# Designing a minibinder for YbeY

How can a binder cover exposed hydrophobic side chains while satisfying the charged and polar groups scattered among them? That is the problem posed by this site on endoribonuclease YbeY from Gammaproteobacteria. Every structure and binding verdict here comes from computation, not experiment.

Target: MELQYASTETGLPTYEDIYAWIDTTFNVLNRQGPRIPPRETGPHPGPNHRDSDIELTVRIVDEEEIVHLNGRYRGREGPTNVLSFPYRISDLPGVNLLGDIVVCASVVKREAGVQHKELHGHWAHMIVHGTLHLLGFDHLSEAQGAQMESLETVVLAHLGFSDPY

Starting binder: QEDLEEILSEEEEVPEELKYVGAYRYRIGRRAIKKDAIKKLEEAIKKGDKEAIKKVKEKYVKDKEELLEEMLNRKAYSTDSSQ

Structure prediction before any mutation:
Amino acid sequence: MELQYASTETGLPTYEDIYAWIDTTFNVLNRQGPRIPPRETGPHPGPNHRDSDIELTVRIVDEEEIVHLNGRYRGREGPTNVLSFPYRISDLPGVNLLGDIVVCASVVKREAGVQHKELHGHWAHMIVHGTLHLLGFDHLSEAQGAQMESLETVVLAHLGFSDPY
Amino acid sequence: QEDLEEILSEEEEVPEELKYVGAYRYRIGRRAIKKDAIKKLEEAIKKGDKEAIKKVKEKYVKDKEELLEEMLNRKAYSTDSSQ
């Protein structure tokens, strides 16, 4: 995992926090033996192993950068909390590149306050949600949304966080 | 031999469009494309196969262009608001 701090906010999660959240997501998926959906933009194998061969980037940013990315890649105005960019091309031996997760620190902080959630738990939820998108989960239908929310709740419970829904 | 040195000495530049997101992924993809090209070029040079050398160089350029196109056209996903 590569972590990039590009925000002026304080109280950001540490590398160890984010690593544990992602690692627990993989553990839950592997222990349940779920069918990990194929990525829509290309064949990525599901998680091969929970080891150093699985790579992703987490970038923590402020509103200006995420507004630009949200407009550029989703055609939407304004900020958002998290953007997930699945890597479409990876046929290299020994490399499992999942993609990038970009999280806007000020949006996460604002949402936690408005929704009366603990900030640390809301961060964990955003990282878990983004990780599931990199793994090919989506919420296009009510059934897909329920599956994804159930997985998020299970992962967060393993981490000691309350149900975010 | 000269062809091999050209590829080995090439600097891998990250396009400005990938400055915010994708630089790491682009570098890894470029490194892998370069490694594959070097391997195939060494084999073609050992055989003295000038046509294979030309084809390896053409594929190298094509693979670099395809990587960039895919990175520039990738999709992004977000939450439903305030899940």

All swaps are in the binder. Each mutant is built on the best design so far and compared with it, and its swaps are dropped unless stated otherwise.

## Mutant 1

Should I prioritize p.Tyr24Arg + p.Leu67Ile + p.Lys75Phe? The original residues only graze the target: Tyr24 at Glu2 and Glu55, Leu67 at Tyr87, and Lys75 at Ser84 through Pro86.

Prediction: No, modelled binding falls. No reliable pose emerges, and such light contacts do not explain why.

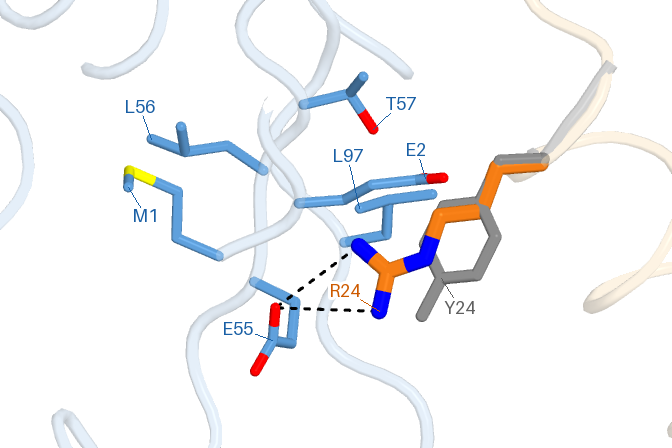
Binder swap p.Tyr24Arg near target Glu2 and Glu55, with the old side chain gray, the new one orange and target residues blue. Only one of the repeated predictions is pictured each time, with dashes for its possible hydrogen bonds; the text counts only contacts that most of the models share.

## Mutant 2

Is p.Ala32Ile + p.Leu67Met + p.Ser78Ile harmful or helpful? Ala32 has no lasting contact, and Leu67 brushes target Tyr87. Loop residue Ser78 hydrogen-bonds to target Thr80 and the Val82 backbone.

Prediction: Very harmful, with an uncertain pose. Isoleucine lacks serine's hydroxyl, but the blame cannot be assigned to one swap.

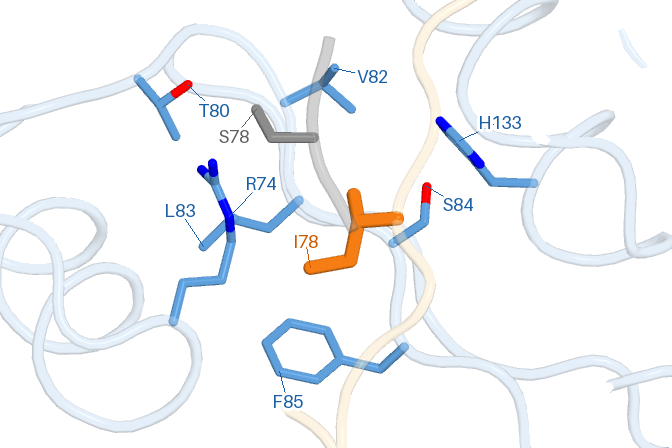
Swap p.Ser78Ile, laid onto the earlier design's pose, near target Thr80 and Val82.

## Mutant 3

Is this binder improved by p.Leu67Phe + p.Ser78His + p.Gln83Asn? Leu67 skims target Tyr87, Ser78 bonds to target Thr80 and Val82, and Gln83 has no steady partner.

Prediction: It appears not; computed binding worsens and placement is doubtful. Every mutant changing binder Leu67 has lost ground, though always alongside other swaps.

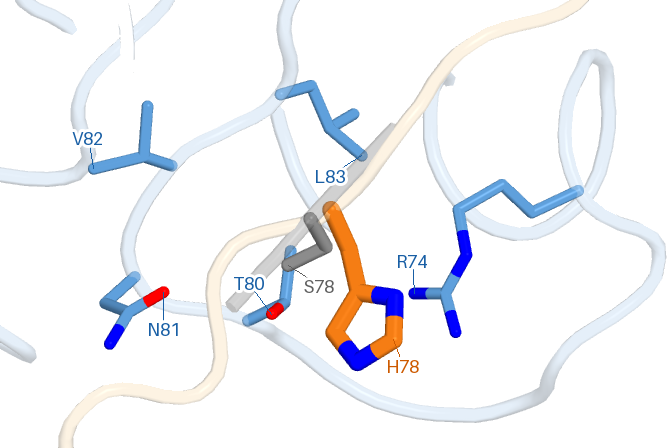
Swap p.Ser78His near target Arg74, Thr80 and Val82.

## Mutant 4

Is binding stronger or weaker with p.Arg25His + p.Ser78Ile? Helical Arg25 lies against target Tyr87 and Leu97 and forms a salt bridge with target Asp100. Ser78 bonds to target Thr80 and Val82.

Prediction: Neither; about equal. Binder His25 hydrogen-bonds to target Thr57 and Asp100, while binder Ile78 rests on target Arg74 and Thr80. The serine's bonds seem dispensable here, unless the histidine offsets their loss.

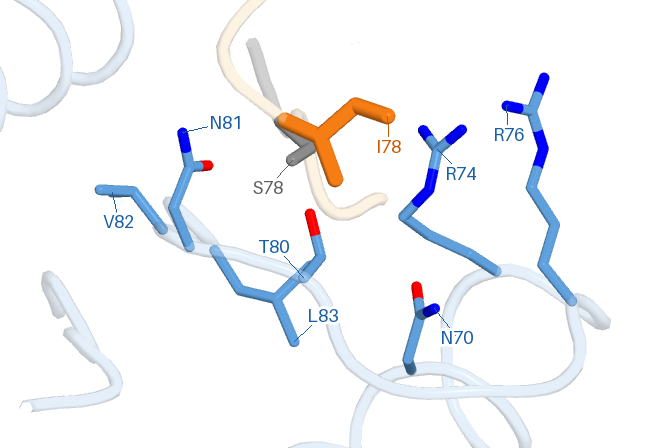
Swap p.Ser78Ile near target Arg74 and Thr80.

## Mutant 5

Should I prioritize p.Ile28Phe + p.Arg74Thr + p.Ser82Pro? Ile28 grazes target Leu92, Val95 and Leu97. The binder's Arg74 lies on target Phe85 and pairs with target Asp100, while Ser82 holds no contact.

Prediction: No, expected binding drops, and the pose is unresolved. Threonine may be too short to cover target Phe85, though either other swap could be responsible.

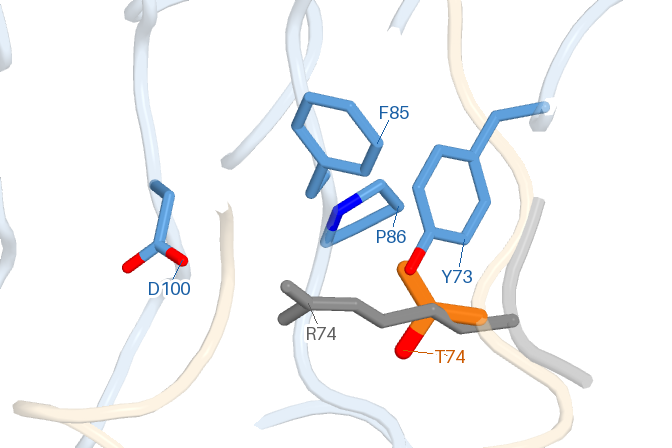
Swap p.Arg74Thr near target Phe85 and Asp100.

## Mutant 6

Does p.Glu70Ile + p.Lys75Met + p.Tyr77Trp harm or help the complex? Glu70 forms a salt bridge with target Arg88, and Lys75 brushes target Phe85. Tyr77 pairs backbones with target Ser84 and rests on target Pro86 and His133.

Prediction: It harms, leaving no trustworthy pose. Losing the acid or crowding the loop with tryptophan could each contribute.

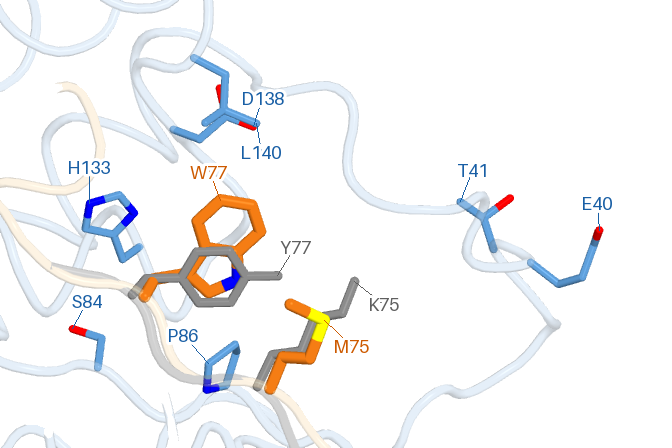
Swaps p.Tyr77Trp + p.Lys75Met near target Ser84, Pro86 and His133.

## Mutant 7

Does p.Glu70Asp + p.Ala76Gln + p.Gln83Phe improve the binder? Glu70 pairs with target Arg88, Ala76 nestles against target Arg74 and Phe85, and Gln83 has no regular partner.

Prediction: Apparently not; modelled binding worsens, with no dependable placement. Aspartate keeps the charge but shortens the reach, and glutamine may be too large for alanine's niche.

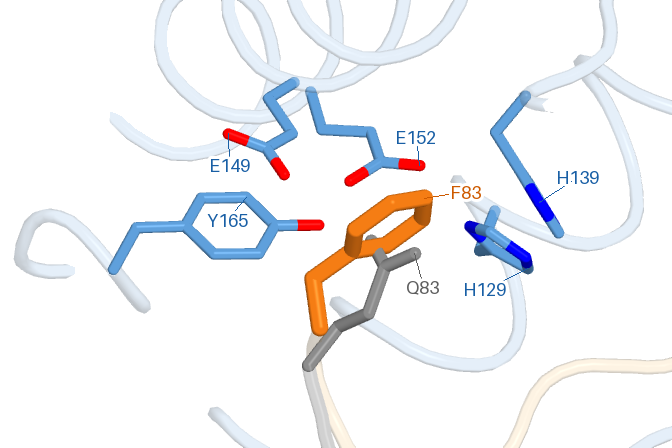
Swap p.Gln83Phe near target His129 and His139.

## Mutant 8

Pick the word for binding with p.Tyr24His + p.Arg74Gln: stronger or weaker? Tyr24 skims target Glu2 and Glu55, and the binder's Arg74 contacts target Phe85 and Asp100.

Prediction: Neither; about the same. Binder His24 hydrogen-bonds to both glutamates. Binder Gln74 gives up the salt bridge but lies against target Tyr73 and Phe85. A gain and a loss may be cancelling.

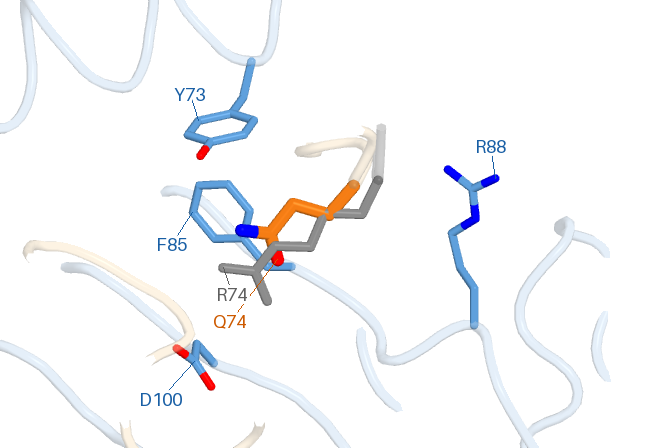
Swap p.Arg74Gln near target Tyr73, Phe85 and Asp100.

## Mutant 9

Should I put p.Tyr20Leu + p.Val21Glu first? In this loop, Tyr20 leans on target Glu65 and His68, and Val21 sits among target Leu69, Phe85, Asp100 and Val102.

Prediction: No, computed binding declines and the pose is uncertain. A plausible cause is placing an acid in a largely hydrophobic pocket beside target Asp100.

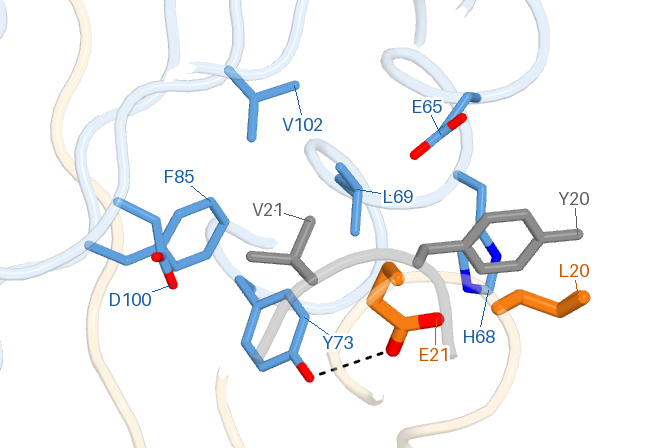
Swaps p.Val21Glu + p.Tyr20Leu near target His68, Leu69, Phe85 and Asp100.

## Mutant 10

Is p.Tyr20Arg + p.Ala76Arg harmful or helpful? Tyr20 touches target Glu65 and His68, and Ala76 touches target Arg74 and Phe85.

Prediction: Markedly harmful, with no credible pose. Both swaps bring positive charge toward a stretch holding target Arg72 and Arg74, so repulsion may contribute.

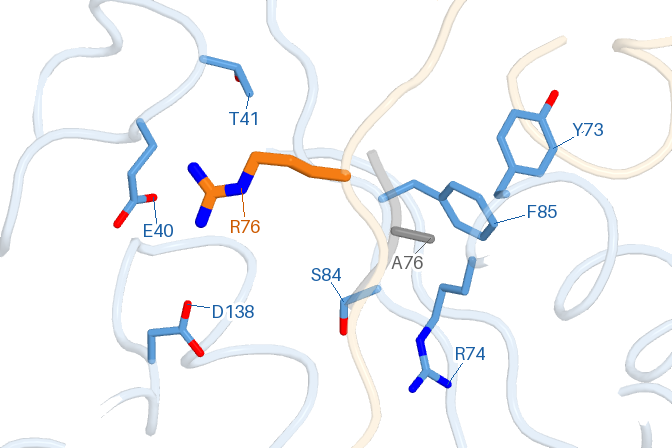
Swap p.Ala76Arg, laid onto the earlier design's pose, near target Arg74 and Phe85.

## Mutant 11

Is the binder improved by p.Ala32Gly + p.Glu70Pro + p.Ala76Arg? Helical Ala32 lacks a steady contact, helical Glu70 pairs with target Arg88, and Ala76 abuts target Arg74 and Phe85.

Prediction: It appears not; modelled binding is far worse, and placement is unreliable. Glycine and proline tend to destabilize helices, and enlarging binder Ala76 again accompanies a loss.

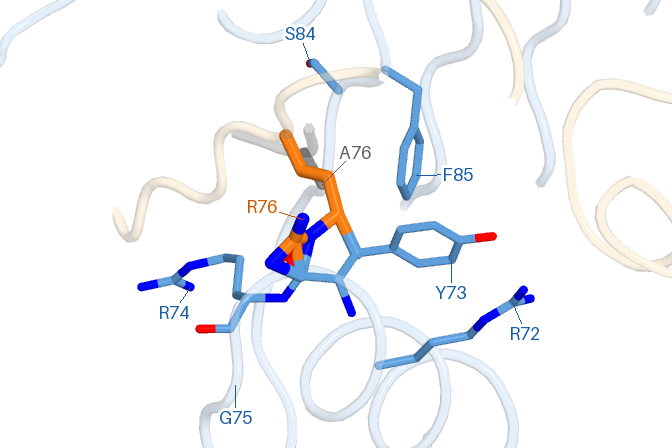
Swap p.Ala76Arg near target Arg74 and Phe85.

## Mutant 12

Stronger or weaker: how does p.Tyr20Glu + p.Tyr24His bind? Tyr20 rests on target Glu65 and His68, and Tyr24 grazes target Glu2 and Glu55.

Prediction: Much stronger, so both swaps carry forward in the new best design so far. Binder Glu20 forms a salt bridge with target Arg72 and hydrogen-bonds to target His68 and Tyr73. Binder His24 lies against target Glu2, and binder Arg25 now pairs with target Glu55. Better charge matching may help, but neither swap is tested alone.

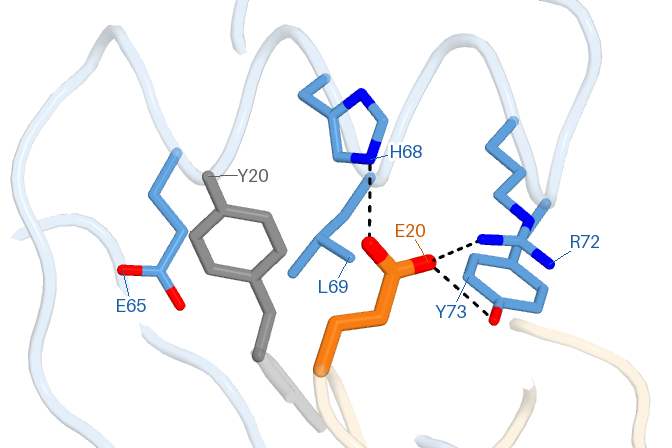
Swap p.Tyr20Glu near target His68, Arg72 and Tyr73.

## Mutant 13

Should I prioritize p.Glu20Arg + p.Glu66Asp + p.Lys75Gln? Glu20 pairs with target Arg72, Glu66 touches target Leu92 near the like-charged Asp91, and Lys75 skims target Phe85.

Prediction: No, expected binding falls sharply. Binder Arg20 loses the salt bridge and approaches the target's positive Arg59, despite making a backbone hydrogen bond to it. Binder Asp66 loses contact, and binder Gln75 stays peripheral. Repulsion would fit both mutants with arginine at position 20.

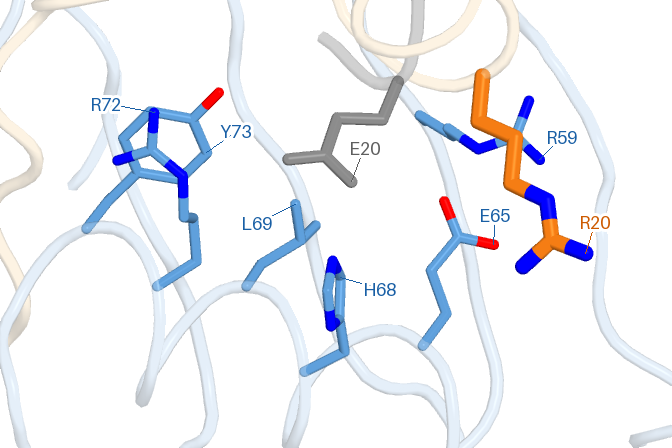
Swap p.Glu20Arg near target Arg59, Glu65 and Arg72.

## Mutant 14

Is p.Glu20Tyr + p.Arg25Leu + p.Met71Leu harmful or helpful? Glu20 pairs with target Arg72. Arg25 pairs with target Glu55 and hydrogen-bonds to target Thr57, and Met71 rests on target Tyr87.

Prediction: Helpful, and all three swaps join the best design so far. Binder Leu25 fits against target Glu55, Leu97, Gly99 and Asp100, and binder Leu71 keeps the Tyr87 contact. Binder Tyr20 returns to target Glu65 and His68, while binder His24 gains a hydrogen bond to target Glu55. Closer packing may outweigh the lost salt bridges; an acid at position 20 is apparently optional.

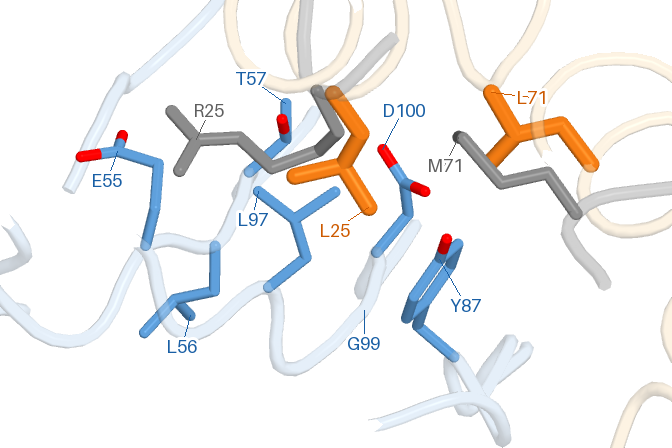
Swaps p.Arg25Leu + p.Met71Leu near target Glu55, Tyr87 and Leu97.

## Mutant 15

Is this binder improved by p.Ile28Val + p.Glu65Gln? Helical Ile28 lies against target Glu55 and Leu97, and the binder's Glu65 has no lasting contact.

Prediction: It appears not; computed binding holds about level. Binder Val28 keeps those contacts and adds target Val95, while binder Gln65 stays unengaged. A smaller branched side chain seems to suffice.

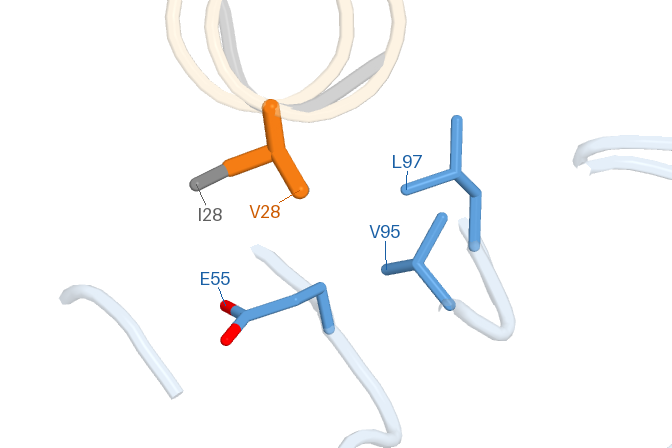
Swap p.Ile28Val near target Glu55, Val95 and Leu97.

## Mutant 16

Is binding stronger or weaker with p.Arg74Lys + p.Asp80Glu? The binder's Arg74 lies on target Phe85, hydrogen-bonds to its backbone and pairs with target Asp100. Binder Asp80 pairs with the target's own Arg74.

Prediction: Weaker. Binder Lys74 touches target Tyr73 and Phe85 without the polar bonds, binder Glu80 loses its salt bridge, and binder His24 loses its hydrogen bonds. Since glutamine at position 74 is tolerated in mutant 8, the combined losses probably matter more than the Asp100 pairing alone.

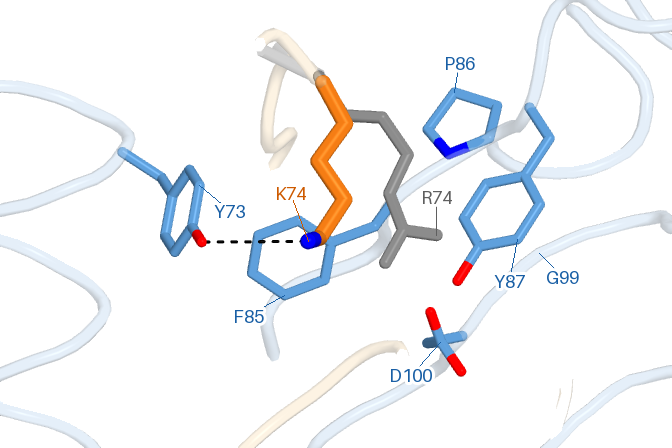
Swap p.Arg74Lys near target Phe85 and Asp100.

## What the target wants

The best design overall is mutant 14, which differs from the start by p.Tyr24His + p.Arg25Leu + p.Met71Leu. It is predicted to bind far better, with a confidently modelled interface.

Final binder: QEDLEEILSEEEEVPEELKYVGAHLYRIGRRAIKKDAIKKLEEAIKKGDKEAIKKVKEKYVKDKEELLEELLNRKAYSTDSSQ

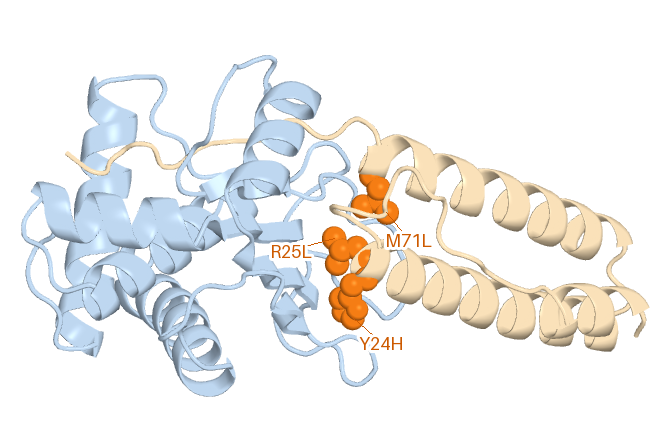
The final complex, with the target pale blue, the binder pale orange and side chains that differ from the start as orange spheres.

Because swaps come in groups, these preferences are inferences. On the binder's first contact segment, the predictions favor tyrosine or glutamate at 20, hydrophobic valine at 21 against target Phe85, and histidine at 24 facing target Glu2 and Glu55. They also favor leucine at 25 and isoleucine or valine at 28, covering target Leu97.

On the later helix and loop, they favor leucines at 67 and 71 on target Tyr87, glutamate at 70 by target Arg88, and a small alanine at 76. Binder Tyr77, Ser78 and Thr79 supply hydrogen bonds along target Thr80 through Ser84, though the serine appears replaceable in one setting. Binder Arg74 and Asp80 pair with target Asp100 and Arg74, respectively.

The predictions disfavor arginine at binder position 20, an acid at 21, proline at 70 and bulk at 76. They also warn that preserving a charge need not preserve its salt bridge.